Designing a nanobody against archaeal prefoldin subunit beta

The target was prefoldin subunit beta from Archaea, represented by this sequence: MSDGMSDPRERIQMLAGQLQNAMQQLQTIDTQIREIQATIDALEVQDESRPVYRQIGPLLLEVEDRTILKDELESSLQTLSEHMERVQKSEAEIRELYEQSIKTLESQ

The starting nanobody, numbered sequentially along its chain, was: EVQLVESGGGLVQPGGSLTLSCAASGFTSSILRMAWYRQAPGKKRELVAGVTGDGSPAYMDSVKGRFTISRDNAKNSVYLQMNSLRAEDTAVYYCAARSLGKRSRTYWGQGTLVTVSS

In silico complex, binder last:
């Protein structure tokens, strides 16, 4: 009863916080995925004879091999998709626990 | 079953206009991006225009100002308004859609022929 693990109200508040964090993560990941896809499209439509530049801090640097850059972007997109799926699964598990904890409290 | 169904291709004179449509069905996940590609005889398939779910478009240089891509998320449909058509626009146009899931995947339609001829 003194340990936060045994207090139903404390457990519900902890799960609600975790659920909010997961939802924010999903929103952030979704934005990153859309930005990367838009970048891939922009790279793909660029005429092969025209240079492509990337910004690193205050510097604008020419990309030497845009095929390598495209492959890096595709790899990042795949990694983020896998991460999004993991966070989605975690969010679903947290939501189920949260809803069960609400049901348990209501039976008291 | 995932399906992409294109329509709107045809024969048109130089300077004319066409609207291509593509309806996507059977997706269980949200569609990240829809796009139009084209392939002229003897050439590589190339991205003409793409649009993500928030409506941000990208265009190849030769079609900027002439083509407009748009997307209706409620209908899972993408459109390509083609104005001021030129002979060089003659190609088979393919609809493509990329979905998120365990692995991201791009799905393709069968293509619709656009012929620009005087």
């Amino acid at each position: 009863m003194s340990d936060g693990m045994s207090d139903p109200r404390e457990r519900i508040q902890m799960l609600a916080g975790q659920l909010q964090n997961a939802m924010q993560q999903l929103q952030t990941i979704d934005t990153q995925i859309r930005e990367i896809q838009a970048t891939i499209d922009a790279l793909e439509v660029q005429d092969e004879s025209r240079p492509v530049y990337r910004q690193i801090g205050p510097l604008l640097l020419e990309v030497e091999d845009r095929t390598i850059l495209k492959d890096e972007l595709e790899s990042s997109l795949q990694t983020l998709s896998e991460h999004m799926e993991r966070v989605q699964k975690s969010e679903a598990e947290i939501r189920e626990l949260y809803e069960q904890s609400i049901k348990t409290l209501e039976s008291q | 079953e995932v399906q992409l169904v294109e329509s709107g291709g045809g024969l048109v004179q130089p300077g004319g206009s066409l609207t291509l449509s593509c309806a996507a069905s059977g997706f269980t996940s949200s569609i990240l991006r829809m796009a139009w590609y084209r392939q002229a005889p003897g050439k590589k398939r190339e991205l003409v225009a793409g649009v993500t779910g928030d409506g941000s478009p990208a265009y190849m240089d030769s079609v900027k100002g002439r083509f407009t891509i748009s997307r209706d998320n409620a209908k899972n449909s993408v459109y390509l308004q083609m104005n001021s058509l030129r002979a060089e626009d003659t190609a088979v146009y393919y609809c493509a859609a990329r979905s998120l899931g365990k692995r991201s995947r791009t799905y393709w339609g069968q293509g619709t022929l656009v012929t620009v001829s005087s």

Nothing was measured experimentally; the structures and binding effects are all computational predictions.

The first design made the mutation K102P in the binder's CDR3, and predicted binding stayed about the same. The lysine had only grazed the target, whereas proline lay against target E85 and made a backbone hydrogen bond to Q78. Those added contacts brought no clear benefit, so the starting nanobody remained the template, the best design so far.

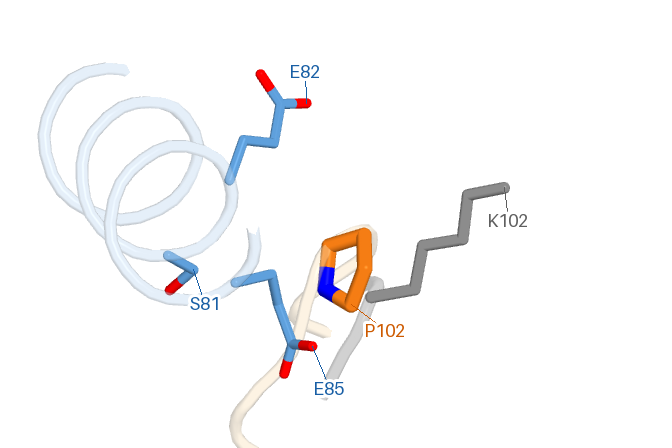
K102P is shown near target S81, E82 and E85, with the old side chain in gray, the new one in orange and target residues in blue. Each close-up shows one of several predicted models, with close polar atoms joined by dashes; some don't hold up in repeat predictions, and the text doesn't count them.

Next, L32F, K102P and S104V together were predicted to bind far more tightly. In CDR1, phenylalanine kept the leucine's contacts with target I33 and Q37 and also reached R34. Proline behaved as before. Where serine had hardly met target Q78, valine nestled against L77 and Q78 and formed a backbone hydrogen bond to the latter. Better nonpolar packing probably helped, though no single mutation could be credited. This became the template.

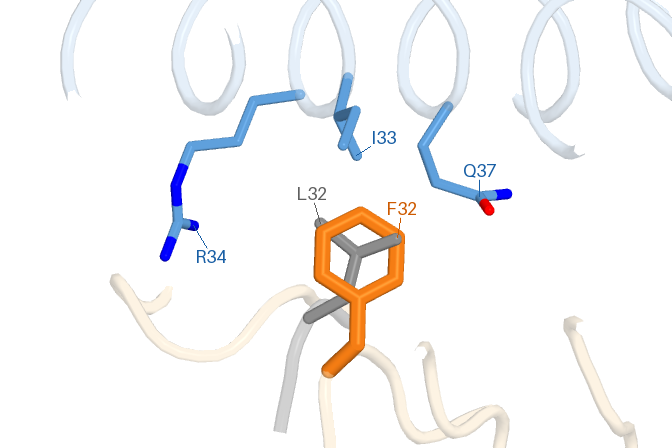
L32F is shown with target I33, R34 and Q37.

L100F, in CDR3, gave a poorer predicted binder. The ring retained the leucine's contact with target I33 and added M84, but binder F32 lost its packing against target R34, as did binder R98 against target L77. The larger side chain may have unsettled its neighbors, and leucine stayed.

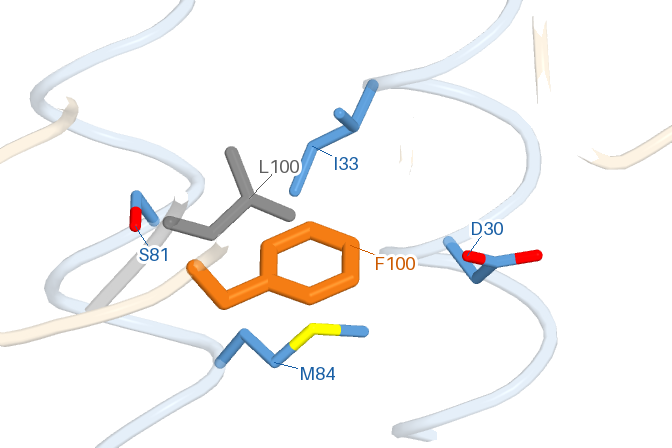
L100F is shown with target D30, I33, S81 and M84.

With P102H, the nanobody was predicted to bind far more weakly. Proline had contacted target Q78 and E85, but the histidine variant could not be placed reliably on the target, so there were no new contacts to explain the loss.

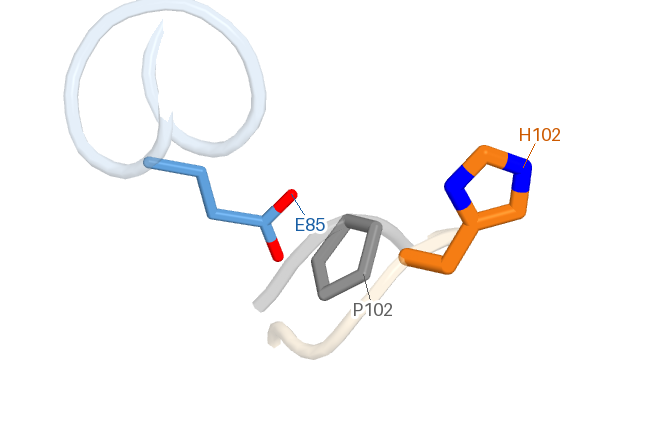
P102H is shown beside target E85.

The combination of F32V, T52V and L100Y was predicted to bind about as well as the template. Binder V32 made no lasting contact where phenylalanine had covered target I33, R34 and Q37. However, binder V52 now leaned on target R34 and Q37, while binder Y100 spanned target I33, Q37 and L77 and hydrogen-bonded to Q37. These gains may have offset the missing phenylalanine and lost salt bridges to target E44 and R34. The template was unchanged.

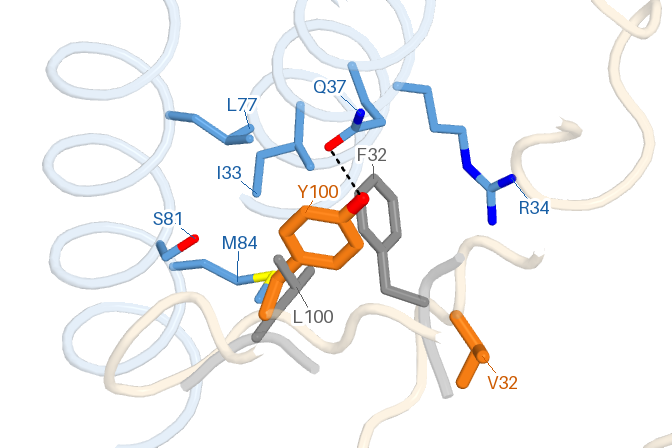
L100Y and F32V are shown with target I33, R34, Q37, L77, S81 and M84.

Pairing T52L with S99T produced a better predicted binder. In CDR2, leucine rested against target Q37, which threonine had only brushed, and binder D61 gained a salt bridge to target R50. Binder position 99 had no stable target contact before or after. The longer nonpolar side chain at 52 was a plausible cause, but the mutations were not separated. Both entered the template.

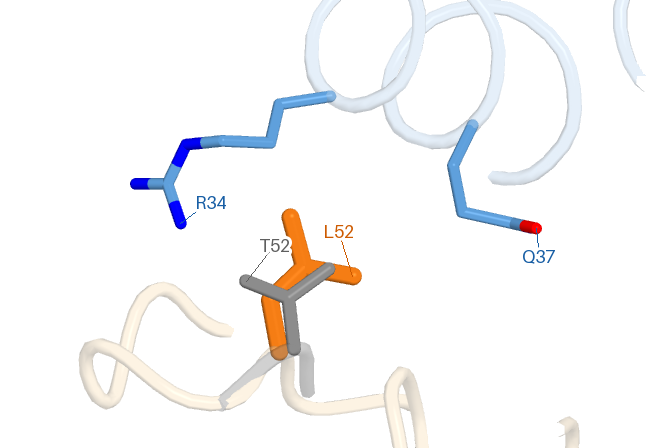
T52L is shown with target R34 and Q37.

A58S, also in CDR2, was predicted to bind more weakly and was dropped. Alanine and serine alike only skimmed target D41. Elsewhere, binder K44 gained a salt bridge to target E48 while binder D61 lost its own, so the contacts offered no clear explanation.

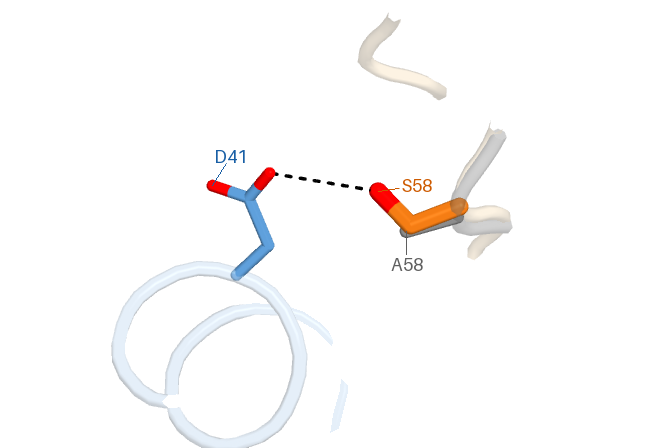
A58S is shown beside target D41.

A design carrying F32Y and P102K was a poorer predicted binder than the template. Tyrosine held on to target I33 and Q37 but no longer packed against R34, and the salt bridge from binder D61 disappeared. Lysine preserved the proline's contacts with target Q78 and E85. That suggested the tyrosine was responsible, although this pair alone could not establish it. Neither mutation was kept.

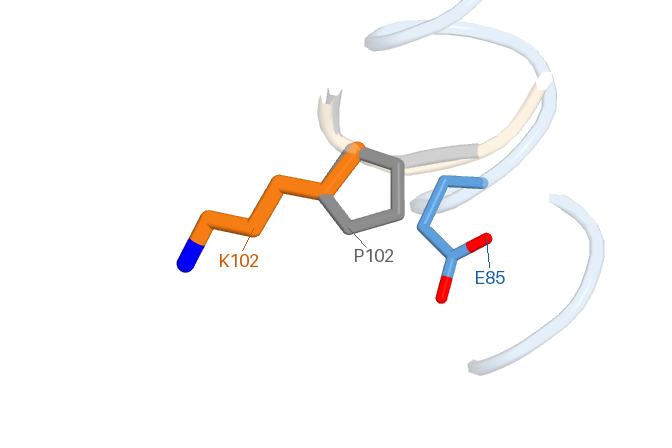
P102K is shown beside target E85.

R33V, D54E and R103K together made a far poorer predicted binder, with no dependable placement on the target. In the template, binder R33 had lain against target Q37 and formed salt bridges with D41 and E44, which valine cannot do. The other two mutations conserved charge. Removing R33 was therefore the likeliest cause, though it was not tested alone.

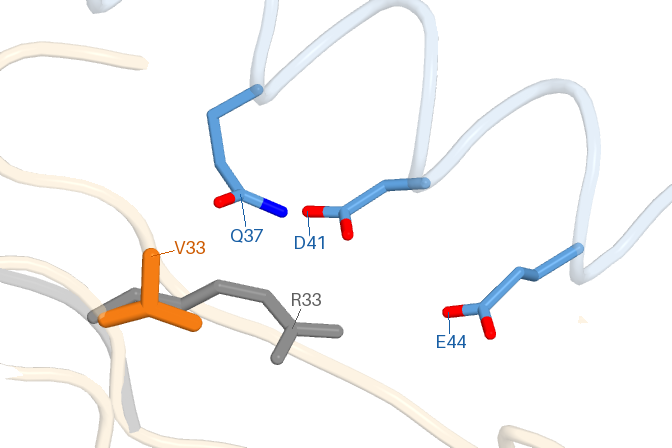
R33V is shown with target Q37, D41 and E44, with the variant overlaid on the template's pose.

The single CDR2 mutation G53D was predicted to bind more tightly. Glycine had made no persistent contact, whereas aspartate formed a salt bridge with target R34. Binder K44 also paired with target E48. Placing a negative charge beside the target's arginine probably accounted for the gain, and D53 joined the template.

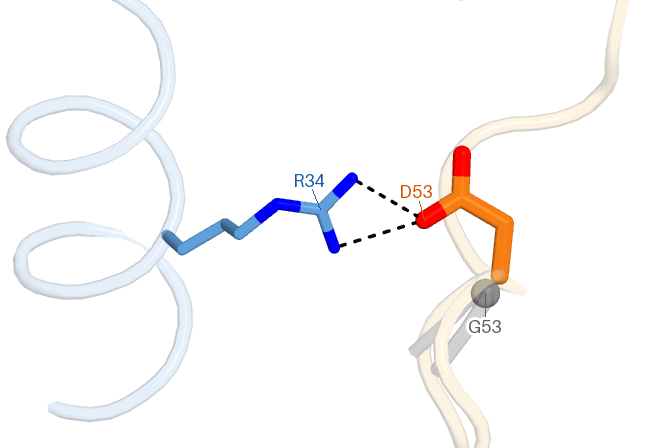
G53D is shown beside target R34.

On that template, F32Y alone gave a poorer predicted binder. Both rings sat against target I33, R34 and Q37, so the contacts did not explain the difference. One possibility is that the added hydroxyl was partly buried without a good hydrogen-bonding partner. Phenylalanine stayed.

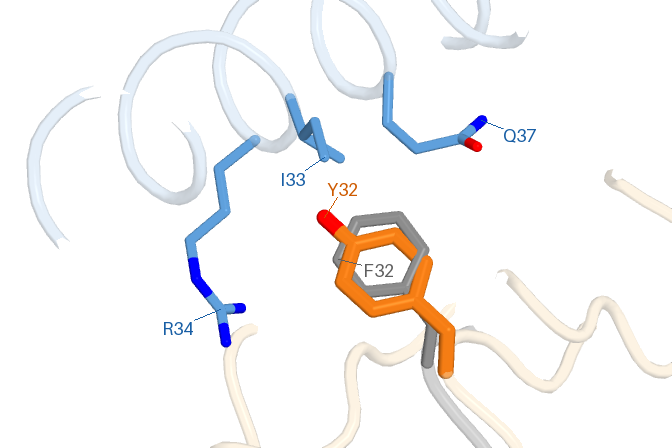
F32Y is shown with target I33, R34 and Q37.

With R33K, D53I and R103Y, the design was predicted to bind far more weakly. Lysine maintained contact with target Q37 and the salt bridge to D41, but lacked the bridge to E44. Isoleucine gave up the salt bridge to target R34, while binder position 103 remained at the fringe of target Q78. The lost charge pairs probably mattered most, in unknown proportions; arginine's broad charged tip can engage neighboring acids more readily than lysine's amine.

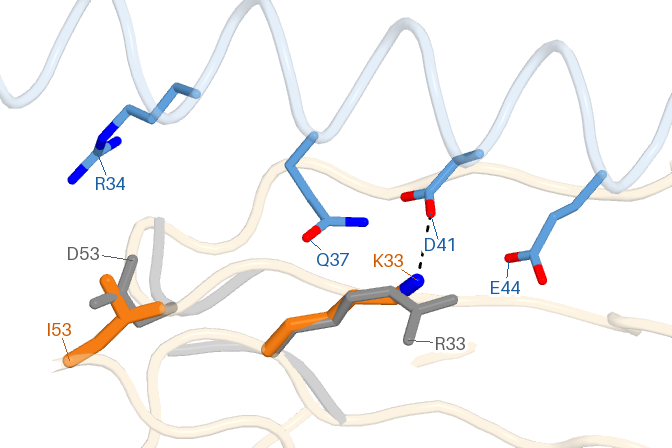
R33K and D53I are shown with target R34, Q37, D41 and E44.

F32Q yielded a far poorer predicted binder. Glutamine made only glancing contact with target I33 and Q37, where phenylalanine had covered both along with R34. A flexible polar side chain apparently could not replace the ring on this surface, formed by an isoleucine and probably the carbon portions of its neighbors.

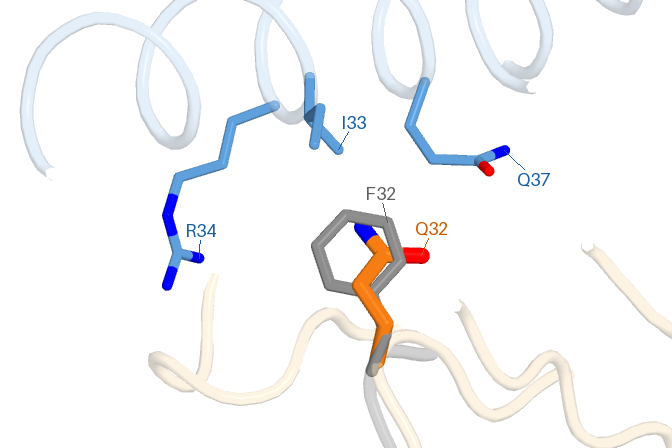
F32Q is shown with target I33, R34 and Q37.

L52W combined with V104Q was predicted to bind far more weakly than the template. Tryptophan met target R34 and Q37, as leucine did in this template, but binder F32 lost its packing on both, and binder R33 lost its bridge to target E44. Glutamine hydrogen-bonded to the backbone of target E74, giving up the valine's contact with target L77 and hydrogen bond to Q78. Crowding by tryptophan, loss of nonpolar packing, or both could have been responsible.

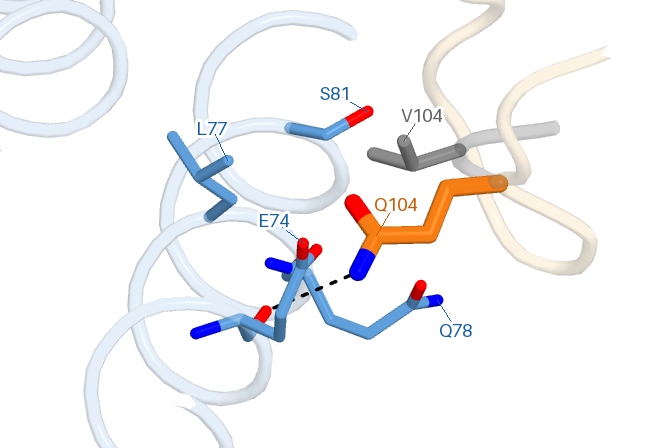
V104Q is shown with target E74, L77, Q78 and S81.

P102K by itself left predicted binding essentially unchanged. Lysine kept the backbone hydrogen bond to target Q78 and replaced the proline's packing on target E85 with another such bond. Proline remained in the template, but it appeared dispensable, which fitted the idea that tyrosine had caused the loss when F32Y and P102K were paired.

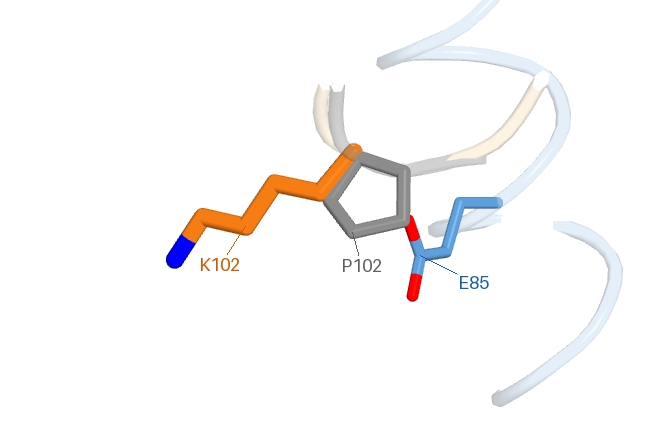
P102K is shown near target E85.

Y59V, in CDR2, was neither a better nor a poorer predicted binder and was not adopted. Both side chains scarcely reached target V45, which may explain the tolerance. Binder A58 gained contact with target D41 while binder R33 lost its bridge to target E44, so losing that bridge was not always costly.

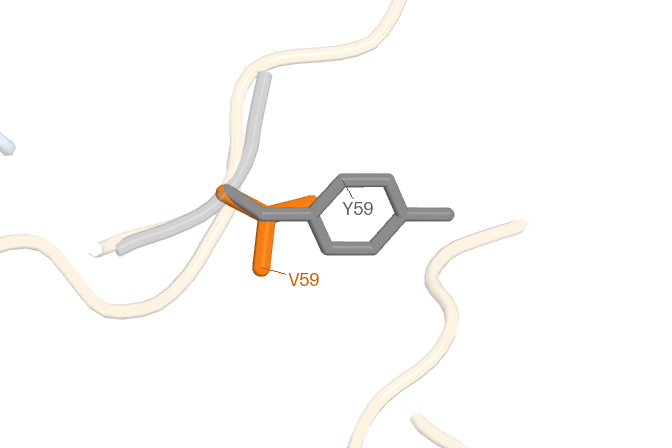
Y59V is shown with no target residue near enough to be drawn.

The best design overall carried L32F, T52L, G53D, S99T, K102P and S104V, and was predicted to bind far more tightly than the starting nanobody, with a confidently modelled interface. Its sequence was: EVQLVESGGGLVQPGGSLTLSCAASGFTSSIFRMAWYRQAPGKKRELVAGVLDDGSPAYMDSVKGRFTISRDNAKNSVYLQMNSLRAEDTAVYYCAARTLGPRVRTYWGQGTLVTVSS

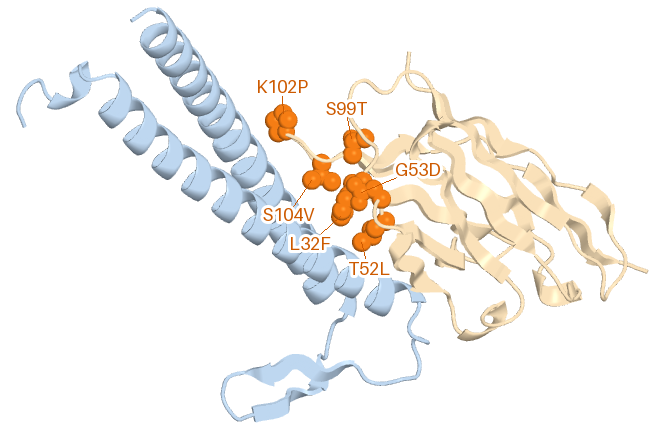
The final complex is shown with the target in pale blue, the binder in pale orange and side chains that differ from the start as orange spheres.

On this largely helical site, the predictions favored nonpolar packing combined with complementary charges. The patch around target I33, R34 and Q37 suited binder phenylalanine at 32 and leucines at 52 and 100, while target L77 and Q78 suited binder valine at 104, although positions 52 and 104 were only changed in combinations. The favored charges were binder aspartate at 53, joining D54 opposite target R34, and binder arginine at 33 opposite target D41 and E44. Binder R98 paired with target E74, and framework residues Y37, K44, L47 and M60 met the target between D41 and E48, but these were never varied. Binder position 102 accepted proline or lysine.

In the binder, the predictions argued against tyrosine or glutamine at 32, serine at 58, phenylalanine at 100 and histidine at 102. They also disfavored the combinations that replaced R33, even with lysine, and the pairing of a bulky tryptophan at 52 with a polar glutamine at 104.